The target was mobilization protein MbeD from Escherichia coli.

Target sequence: MTELETHLLNALEQLQQDYMQRLSEWESAFVELQKMFSLTQRDNAMLNERVMQLSQQVQHLSEQTERLSQLYSENWR

Starting minibinder: SPPPGTPAGIARELEEPDRATRRGLEDIVSVLSALIESFKEELEEAESEEEREEVAALLAWARRLRRRNLRALGL

Predicted structure:
């Protein structure tokens, strides 16, 4: 009777340790997720800044092209 | 659904296994609670000091495991 009860508690302890290890592994995965999210947010901010810079360059080039087009139109006359 | 490998996708992939693991720990708490009650009855019915000591050790062990489980669940 006591030997059987001892085996049962040993089995429950082993099962508990397995579940606790899995929970720890998943907590580590959540930490990695948070790291990935932070890096992604930083990369997004850098990309937004580069898009803003490129947009300004495109706007500048568009204005220069328009000026050249107007000069050619006027001078051809 | 979020694409695999993104932070949101990884969070989605972890939801079901995490719930299953926590449910497993809750089930172990339920079994341990039932065993603790059974051991209390055995302790009161023990016919010798040797039997009483053995059952008391099992009861203490089951209580330790139950506390460990509850701590892991944040309870």
């Amino acid at each position: 009777m006591t030997e059987l009860e001892t085996h049962l508690l040993n089995a429950l302890e082993q099962l508990q340790q397995d579940y606790m290890q899995r929970l720890s592994e998943w907590e580590s995965a959540f930490v990695e997720l948070q790291k990935m999210f932070s890096l992604t947010q930083r990369d997004n901010a850098m990309l937004n800044e580069r898009v803003m810079q490129l947009s300004q360059q495109v706007q500048h080039l568009s204005e220069q092209t328009e000026r050249l087009s107007q000069l050619y139109s006027e001078n051809w006359r | 659904s979020p694409p695999p490998g993104t932070p949101a996708g990884i969070a989605r992939e972890l939801e079901e296994p995490d719930r299953a693991t926590r449910r497993g720990l809750e089930d172990i708490v339920s079994v341990l609670s039932a065993l603790i009650e059974s051991f209390k009855e055995e302790l009161e019915e023990a016919e010798s000091e040797e039997e009483r000591e053995e059952v008391a050790a099992l009861l203490a062990w089951a209580r330790r495991l139950r506390r460990r489980n509850l701590r892991a669940l944040g309870l």

All structures and binding outcomes described here came from computation rather than experimental measurement.

Predicted binding to the target improved after p.Asp18Ala/p.Thr21Leu/p.Gly24Ile, and this variant became the parent. In the binder's first helix, Ala18 stayed against target Trp26, Leu21 lay against target Tyr19, Arg22 and Leu23, and Ile24 covered Tyr19, which glycine had only grazed. More hydrophobic surface around that ring probably helped, although no swap was isolated.

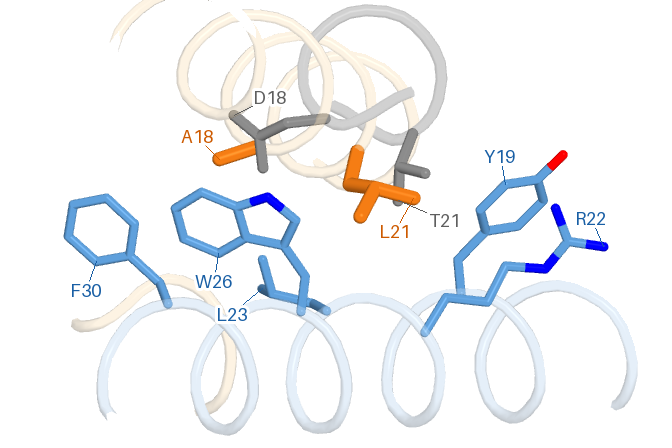
Swaps p.Thr21Leu/p.Asp18Ala near target Tyr19, Leu23 and Trp26, with old side chains gray, new ones orange and target residues blue. Throughout, dashed lines are the polar contacts of just the one model drawn; the description keeps to bonds found in a majority of the models.

With p.Ala18Arg/p.Glu42Arg, the binder was predicted to bind more readily, and both swaps were carried forward. Binder Arg18 kept target Trp26 and added a salt bridge to target Glu27. At binder position 42, a like-charge approach to target Glu5 became another salt bridge. Charge pairing offered a possible explanation, but neither swap could be credited alone.

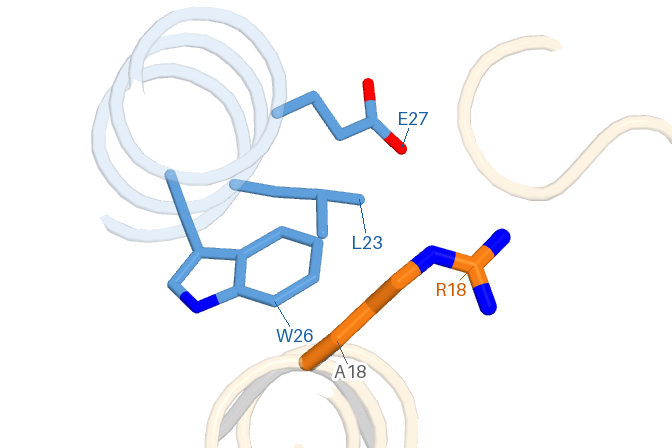
Swap p.Ala18Arg beside target Leu23, Trp26 and Glu27.

The modelled interface after p.Arg42Asp/p.Arg63Lys was plausibly as stable as before, and the parent stayed. Binder Asp42 put a negative charge back beside target Glu5, while position 63, in the second helix, had no lasting contact either way. The lost salt bridge apparently mattered little.

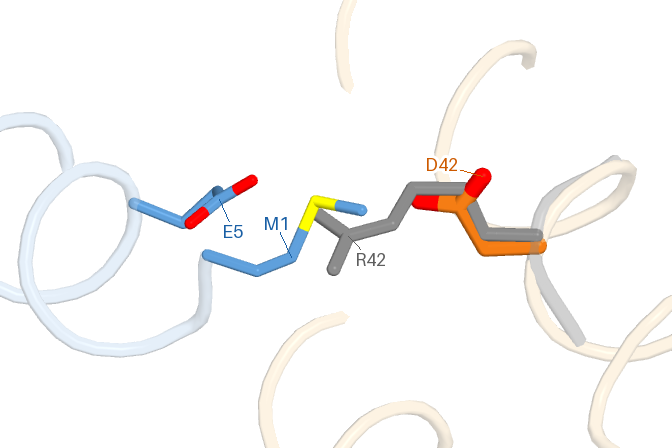
Swap p.Arg42Asp near target Met1 and Glu5.

Where p.Ile28Thr/p.Arg68Trp was made, predicted affinity fell sharply. Binder Ile28 had rested on target Leu15 and Gln16, and binder Arg68 had paired with target Glu13 while touching Gln16 and Met20. The variant could not be placed reliably, so no new contacts explained the drop.

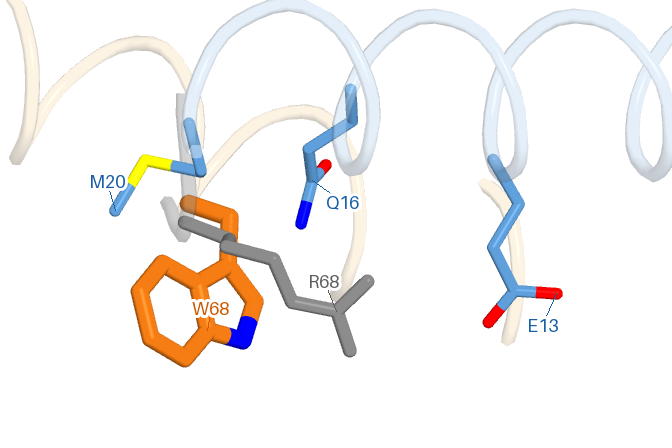
Swap p.Arg68Trp with target Glu13, Gln16 and Met20.

Computed binding after p.Ile28Phe was about unchanged. The binder's new ring kept target Leu15 and Gln16 and reached Tyr19, but binder Leu25 lost that same tyrosine. The site seemed to accept a larger hydrophobic group without benefiting from it, and Ile28 was retained.

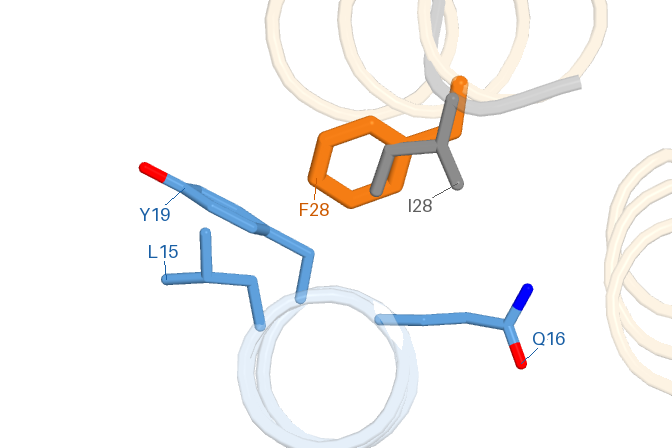
Swap p.Ile28Phe among target Leu15, Gln16 and Tyr19.

Carrying p.Ile28Met/p.Arg68Lys, the binder was expected to bind much as before, leaving the parent in place. Binder Met28 met target Leu15 and Gln16 as isoleucine had. Binder Lys68 stayed along target Gln16 and Met20 without the salt bridge to Glu13, which suggested that this bridge was dispensable.

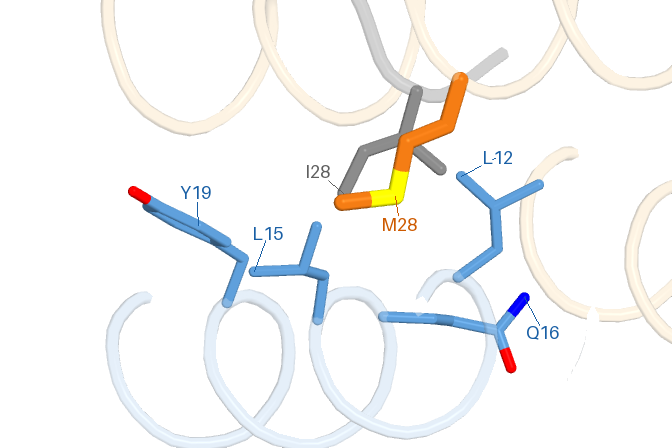
Swap p.Ile28Met with target Leu12, Leu15, Gln16 and Tyr19.

The interface after p.Ala62Trp/p.Leu65Thr was predicted to be far less stable. In the binder's second helix, Ala62 had just brushed target Leu9, and Leu65 had contacted target Glu13 and Gln16. No dependable binding arrangement emerged. Crowding by tryptophan or threonine's weaker helix preference might have been responsible.

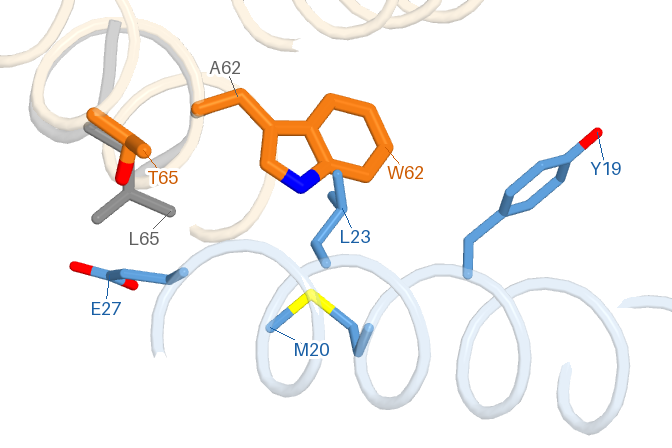
Swaps p.Ala62Trp/p.Leu65Thr near target Tyr19, Met20, Leu23 and Glu27, with the old binder laid onto the new pose.

With p.Leu21Val/p.Asn69Leu, computed affinity dropped steeply. Binder Leu21 had spanned target Tyr19, Arg22 and Leu23, and binder Asn69 had touched target Gln16. Valine shortened one side chain and leucine removed the other's amide, but the complex was too uncertain to show which mattered.

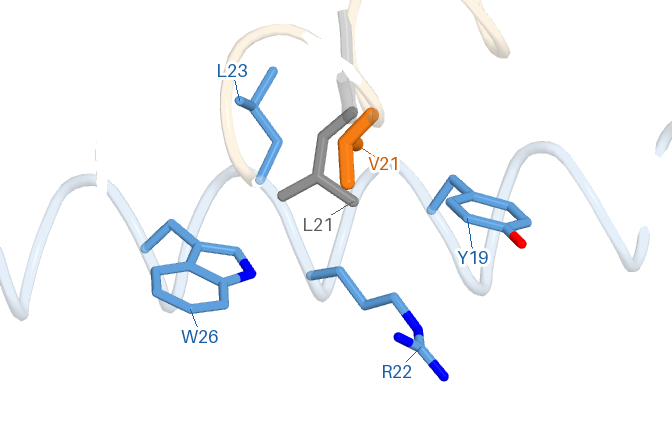
Swap p.Leu21Val beside target Tyr19, Arg22, Leu23 and Trp26.

Predicted binding after p.Arg18Thr was reduced. Binder position 18 gave up target Trp26 and Glu27 and touched only Leu23, while binder Leu21, Ile28 and Val31 each lost a contact. Threonine branches close to the backbone and suits helices poorly, so it may have unsettled packing along the first helix.

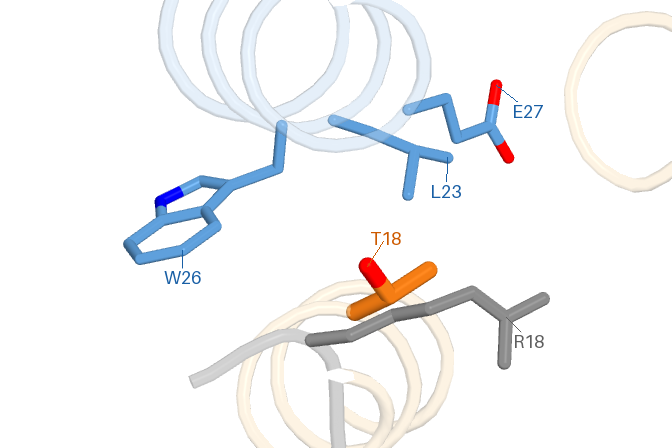
Swap p.Arg18Thr near target Leu23, Trp26 and Glu27.

The p.Leu14Ile/p.Trp61Lys variant was expected to bind less readily. Binder Ile14 preserved leucine's contacts with target Trp26, Phe30 and Leu33. Binder Lys61 kept target Leu9, hydrogen-bonded to Asn10 and formed a salt bridge with Glu13, but lost tryptophan's packing against Thr6 and Asn10. The polar links perhaps could not replace a broad aromatic face, though the other swap may have contributed.

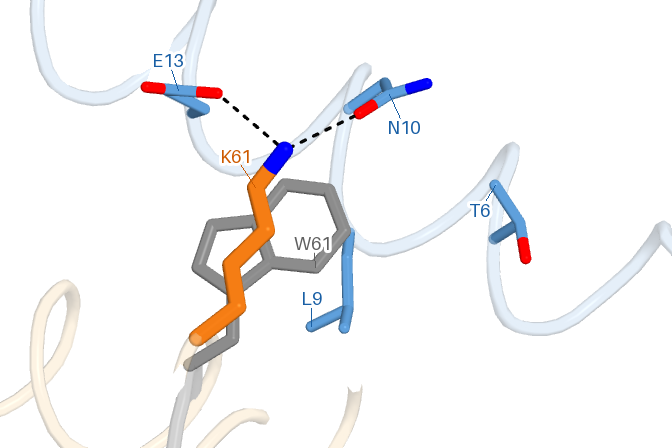
Swap p.Trp61Lys with target Thr6, Leu9, Asn10 and Glu13.

After p.Ile24Gly/p.Leu65Ile, the modelled interface was about as stable as the parent's, and neither swap was kept. Binder Gly24 nearly let go of target Tyr19, but binder Ile28 picked it up, and binder Ile65 added target Leu9. These gains may have offset the missing side chain.

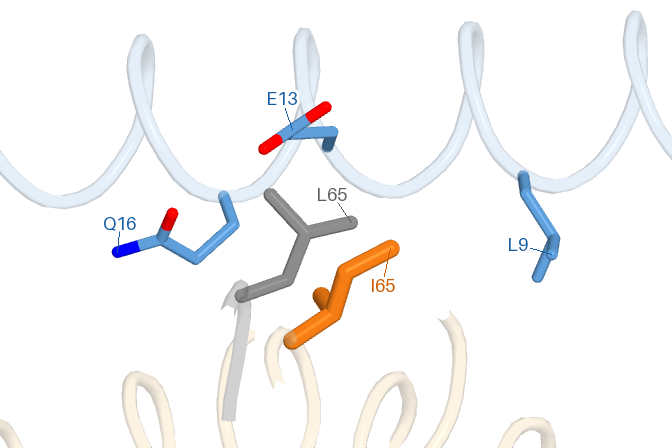
Swap p.Leu65Ile beside target Leu9, Glu13 and Gln16.

Where p.Arg18Met was made, predicted affinity was preserved, and the parent stood. Binder Met18 exchanged the salt bridge for packing across target Leu23, Trp26, Glu27 and Phe30, while binder Arg22 took over the pairing with Glu27. Position 18 therefore did not seem to need a charge.

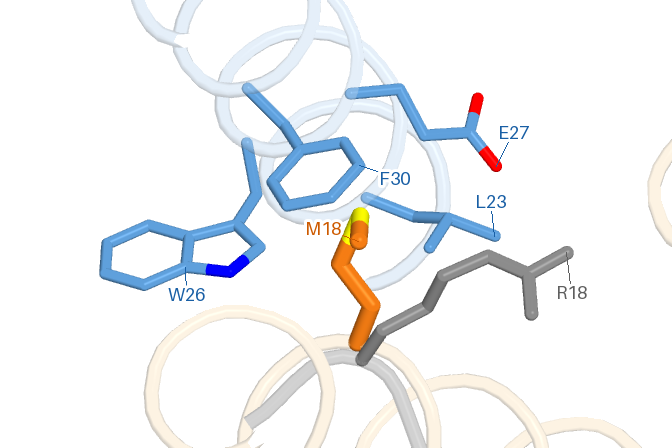
Swap p.Arg18Met among target Leu23, Trp26, Glu27 and Phe30.

Computed binding declined after p.Pro17Ile/p.Leu58Tyr. Binder Ile17 touched target Trp26 as proline had. Binder Tyr58 hydrogen-bonded to target Thr6 and the Thr2 backbone, but left Glu5 and Leu9, which leucine had covered. Trading that packing for hydrogen bonds may have been unfavorable, although the proline swap could not be excluded.

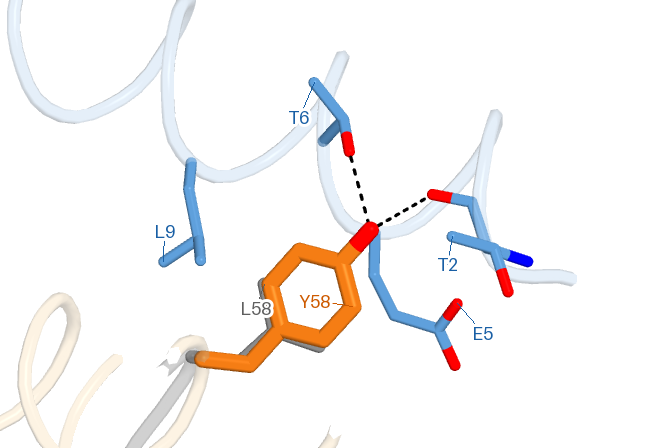
Swap p.Leu58Tyr near target Thr2, Glu5, Thr6 and Leu9.

With p.Ala62Tyr/p.Arg68Gly, the binder was predicted to bind far less readily. Glycine removed the side chain that had reached target Glu13, Gln16 and Met20, and may have loosened the second helix. Binder position 62 again received a bulky ring in place of alanine. No trustworthy placement was found to separate these effects.

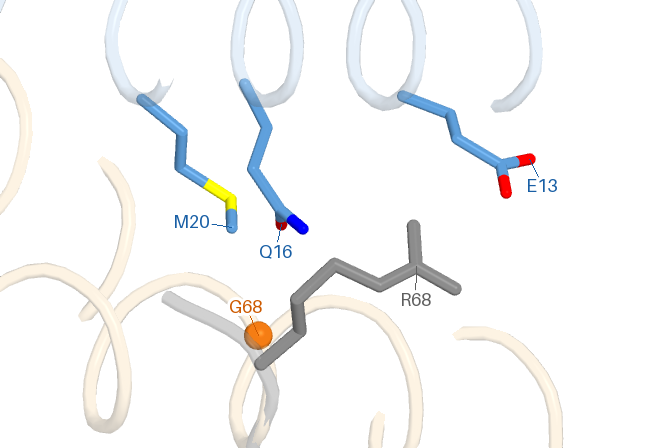
Swap p.Arg68Gly with target Glu13, Gln16 and Met20.

The modelled interface after p.Arg42Asn/p.Leu58Asn was less stable. Binder Asn42 scarcely reached target Glu5, and binder Asn58 kept target Leu9 but lost Thr2 and Glu5. Since aspartate had been tolerated at position 42, replacing the hydrophobic Leu58 seemed the likelier cause.

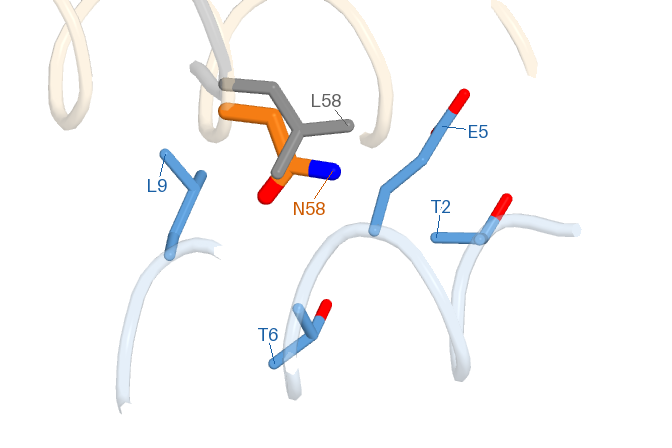
Swap p.Leu58Asn beside target Thr2, Glu5, Thr6 and Leu9.

Where p.Arg18Ala/p.Arg68Lys was made, predicted affinity climbed slightly, and this variant became the parent. Binder Ala18 kept target Trp26 and binder Lys68 kept target Met20, with both arginine salt bridges gone. Binder Arg22 now paired with target Glu27, and binder Asn69 hydrogen-bonded to target Gln16, which may have compensated.

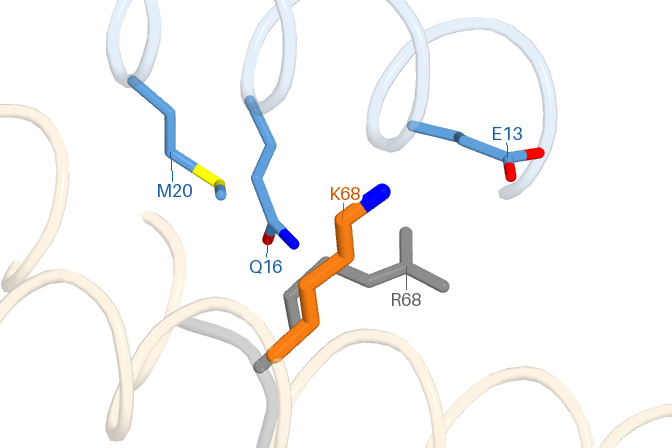
Swap p.Arg68Lys near target Glu13, Gln16 and Met20.

Predicted binding after p.Pro17Ser/p.Ala18Met/p.Ala62Gln was greatly reduced. Binder Pro17 and Ala18 had both leaned on target Trp26, and the new contacts could not be established. Methionine had been tolerated at position 18 in the previous parent, so suspicion fell on losing the proline or enlarging binder Ala62.

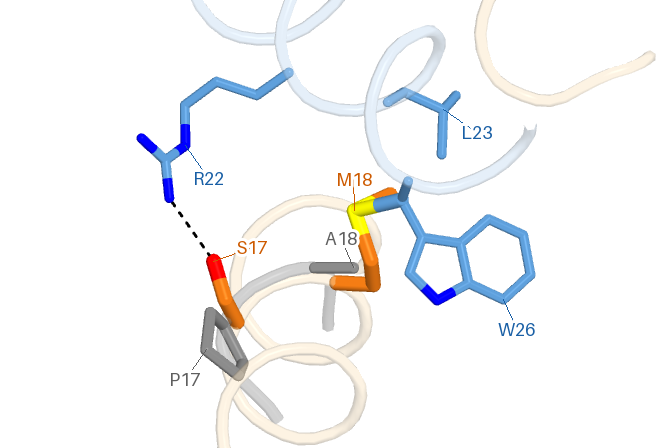
Swaps p.Ala18Met/p.Pro17Ser near target Arg22, Leu23 and Trp26, with the old binder laid onto the new pose.

Bearing p.Ala11Ile/p.Arg22Tyr, the binder was expected to bind less readily. Binder Ile11 reached target Phe30 and Phe37, where alanine had made no steady contact, but binder Leu14 lost target Phe30 and Leu33. Binder Tyr22 kept target Leu23 without the bridge to Glu27. The added bulk may have displaced more useful contacts than it supplied.

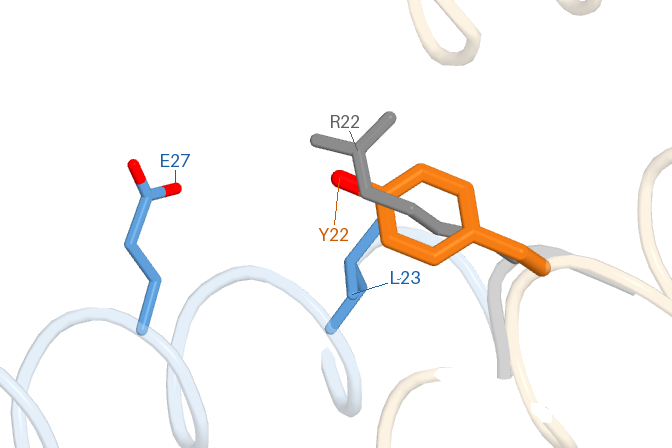
Swap p.Arg22Tyr beside target Leu23 and Glu27.

The interface after p.Asn69Tyr was predicted to be more stable, and the swap was kept. Binder Tyr69 lay against target Gln16 and hydrogen-bonded to it, just as asparagine had, so local contacts did not explain the gain. The binder shifted, bringing its Pro7, Ile10 and Leu14 onto target Met36, Leu33 and Ala29, respectively, while its Pro17 and Arg22 lost their contacts. This reseating may have supplied the benefit.

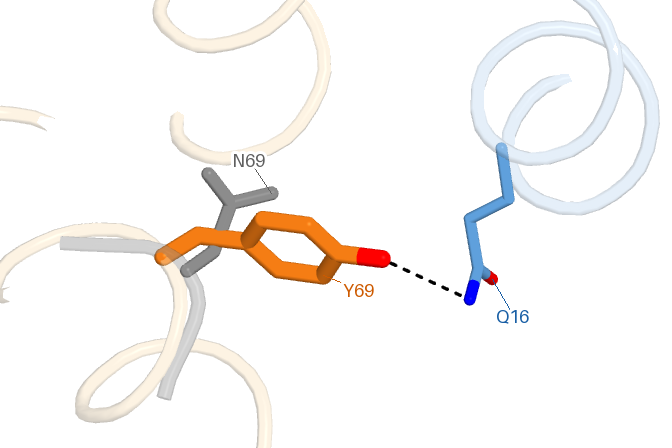
Swap p.Asn69Tyr beside target Gln16, with the old binder laid onto the new pose.

That variant was the best overall and differed from the start by p.Asp18Ala/p.Thr21Leu/p.Gly24Ile/p.Glu42Arg/p.Arg68Lys/p.Asn69Tyr. Its predicted binding was far better than the starting design's, with moderate confidence in the modelled interface.

Final sequence: SPPPGTPAGIARELEEPARALRRILEDIVSVLSALIESFKERLEEAESEEEREEVAALLAWARRLRRKYLRALGL

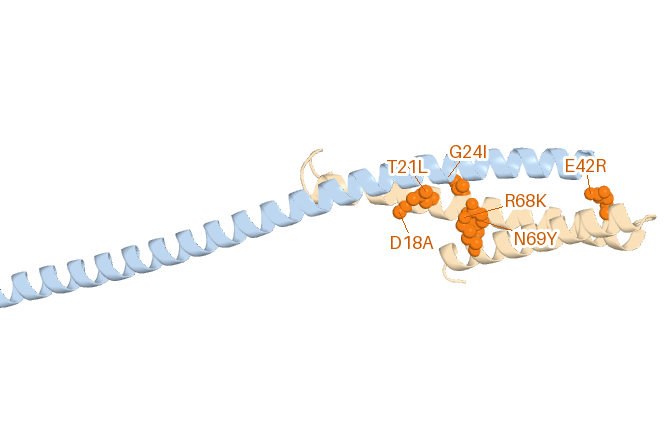
The whole final complex, with the target pale blue, the binder pale orange and side chains that differ from the start as orange spheres.

The predictions favored a long, mostly hydrophobic binder face laid along the helical target. Binder Pro7, Ile10 and Leu14 covered the target from Trp26 to Met36. Binder Leu21, Ile24 and Leu25 gathered around target Tyr19, and binder Ile28, Val31, Leu32 and Leu35 followed target Leu15, Leu12, Leu9 and Leu8. Binder position 28 accepted isoleucine, phenylalanine or methionine, and position 18 accepted the helix-friendly alanine, arginine or methionine. On the binder's second helix, the favored choices were an aromatic Trp61 against target Leu9, leucine at 58, and Tyr69 at target Gln16, the only swap that gave a gain on its own. Salt bridges, including that of binder Arg42 with target Glu5, appeared individually dispensable.

The predictions argued against threonine at binder position 18. Less certainly, because these swaps came in combinations, they also argued against enlarging binder Ala62, shortening Leu21, replacing Pro17, putting small polar side chains at 28 or 58, and using glycine or tryptophan at 68 in place of a long, flexible lysine or arginine.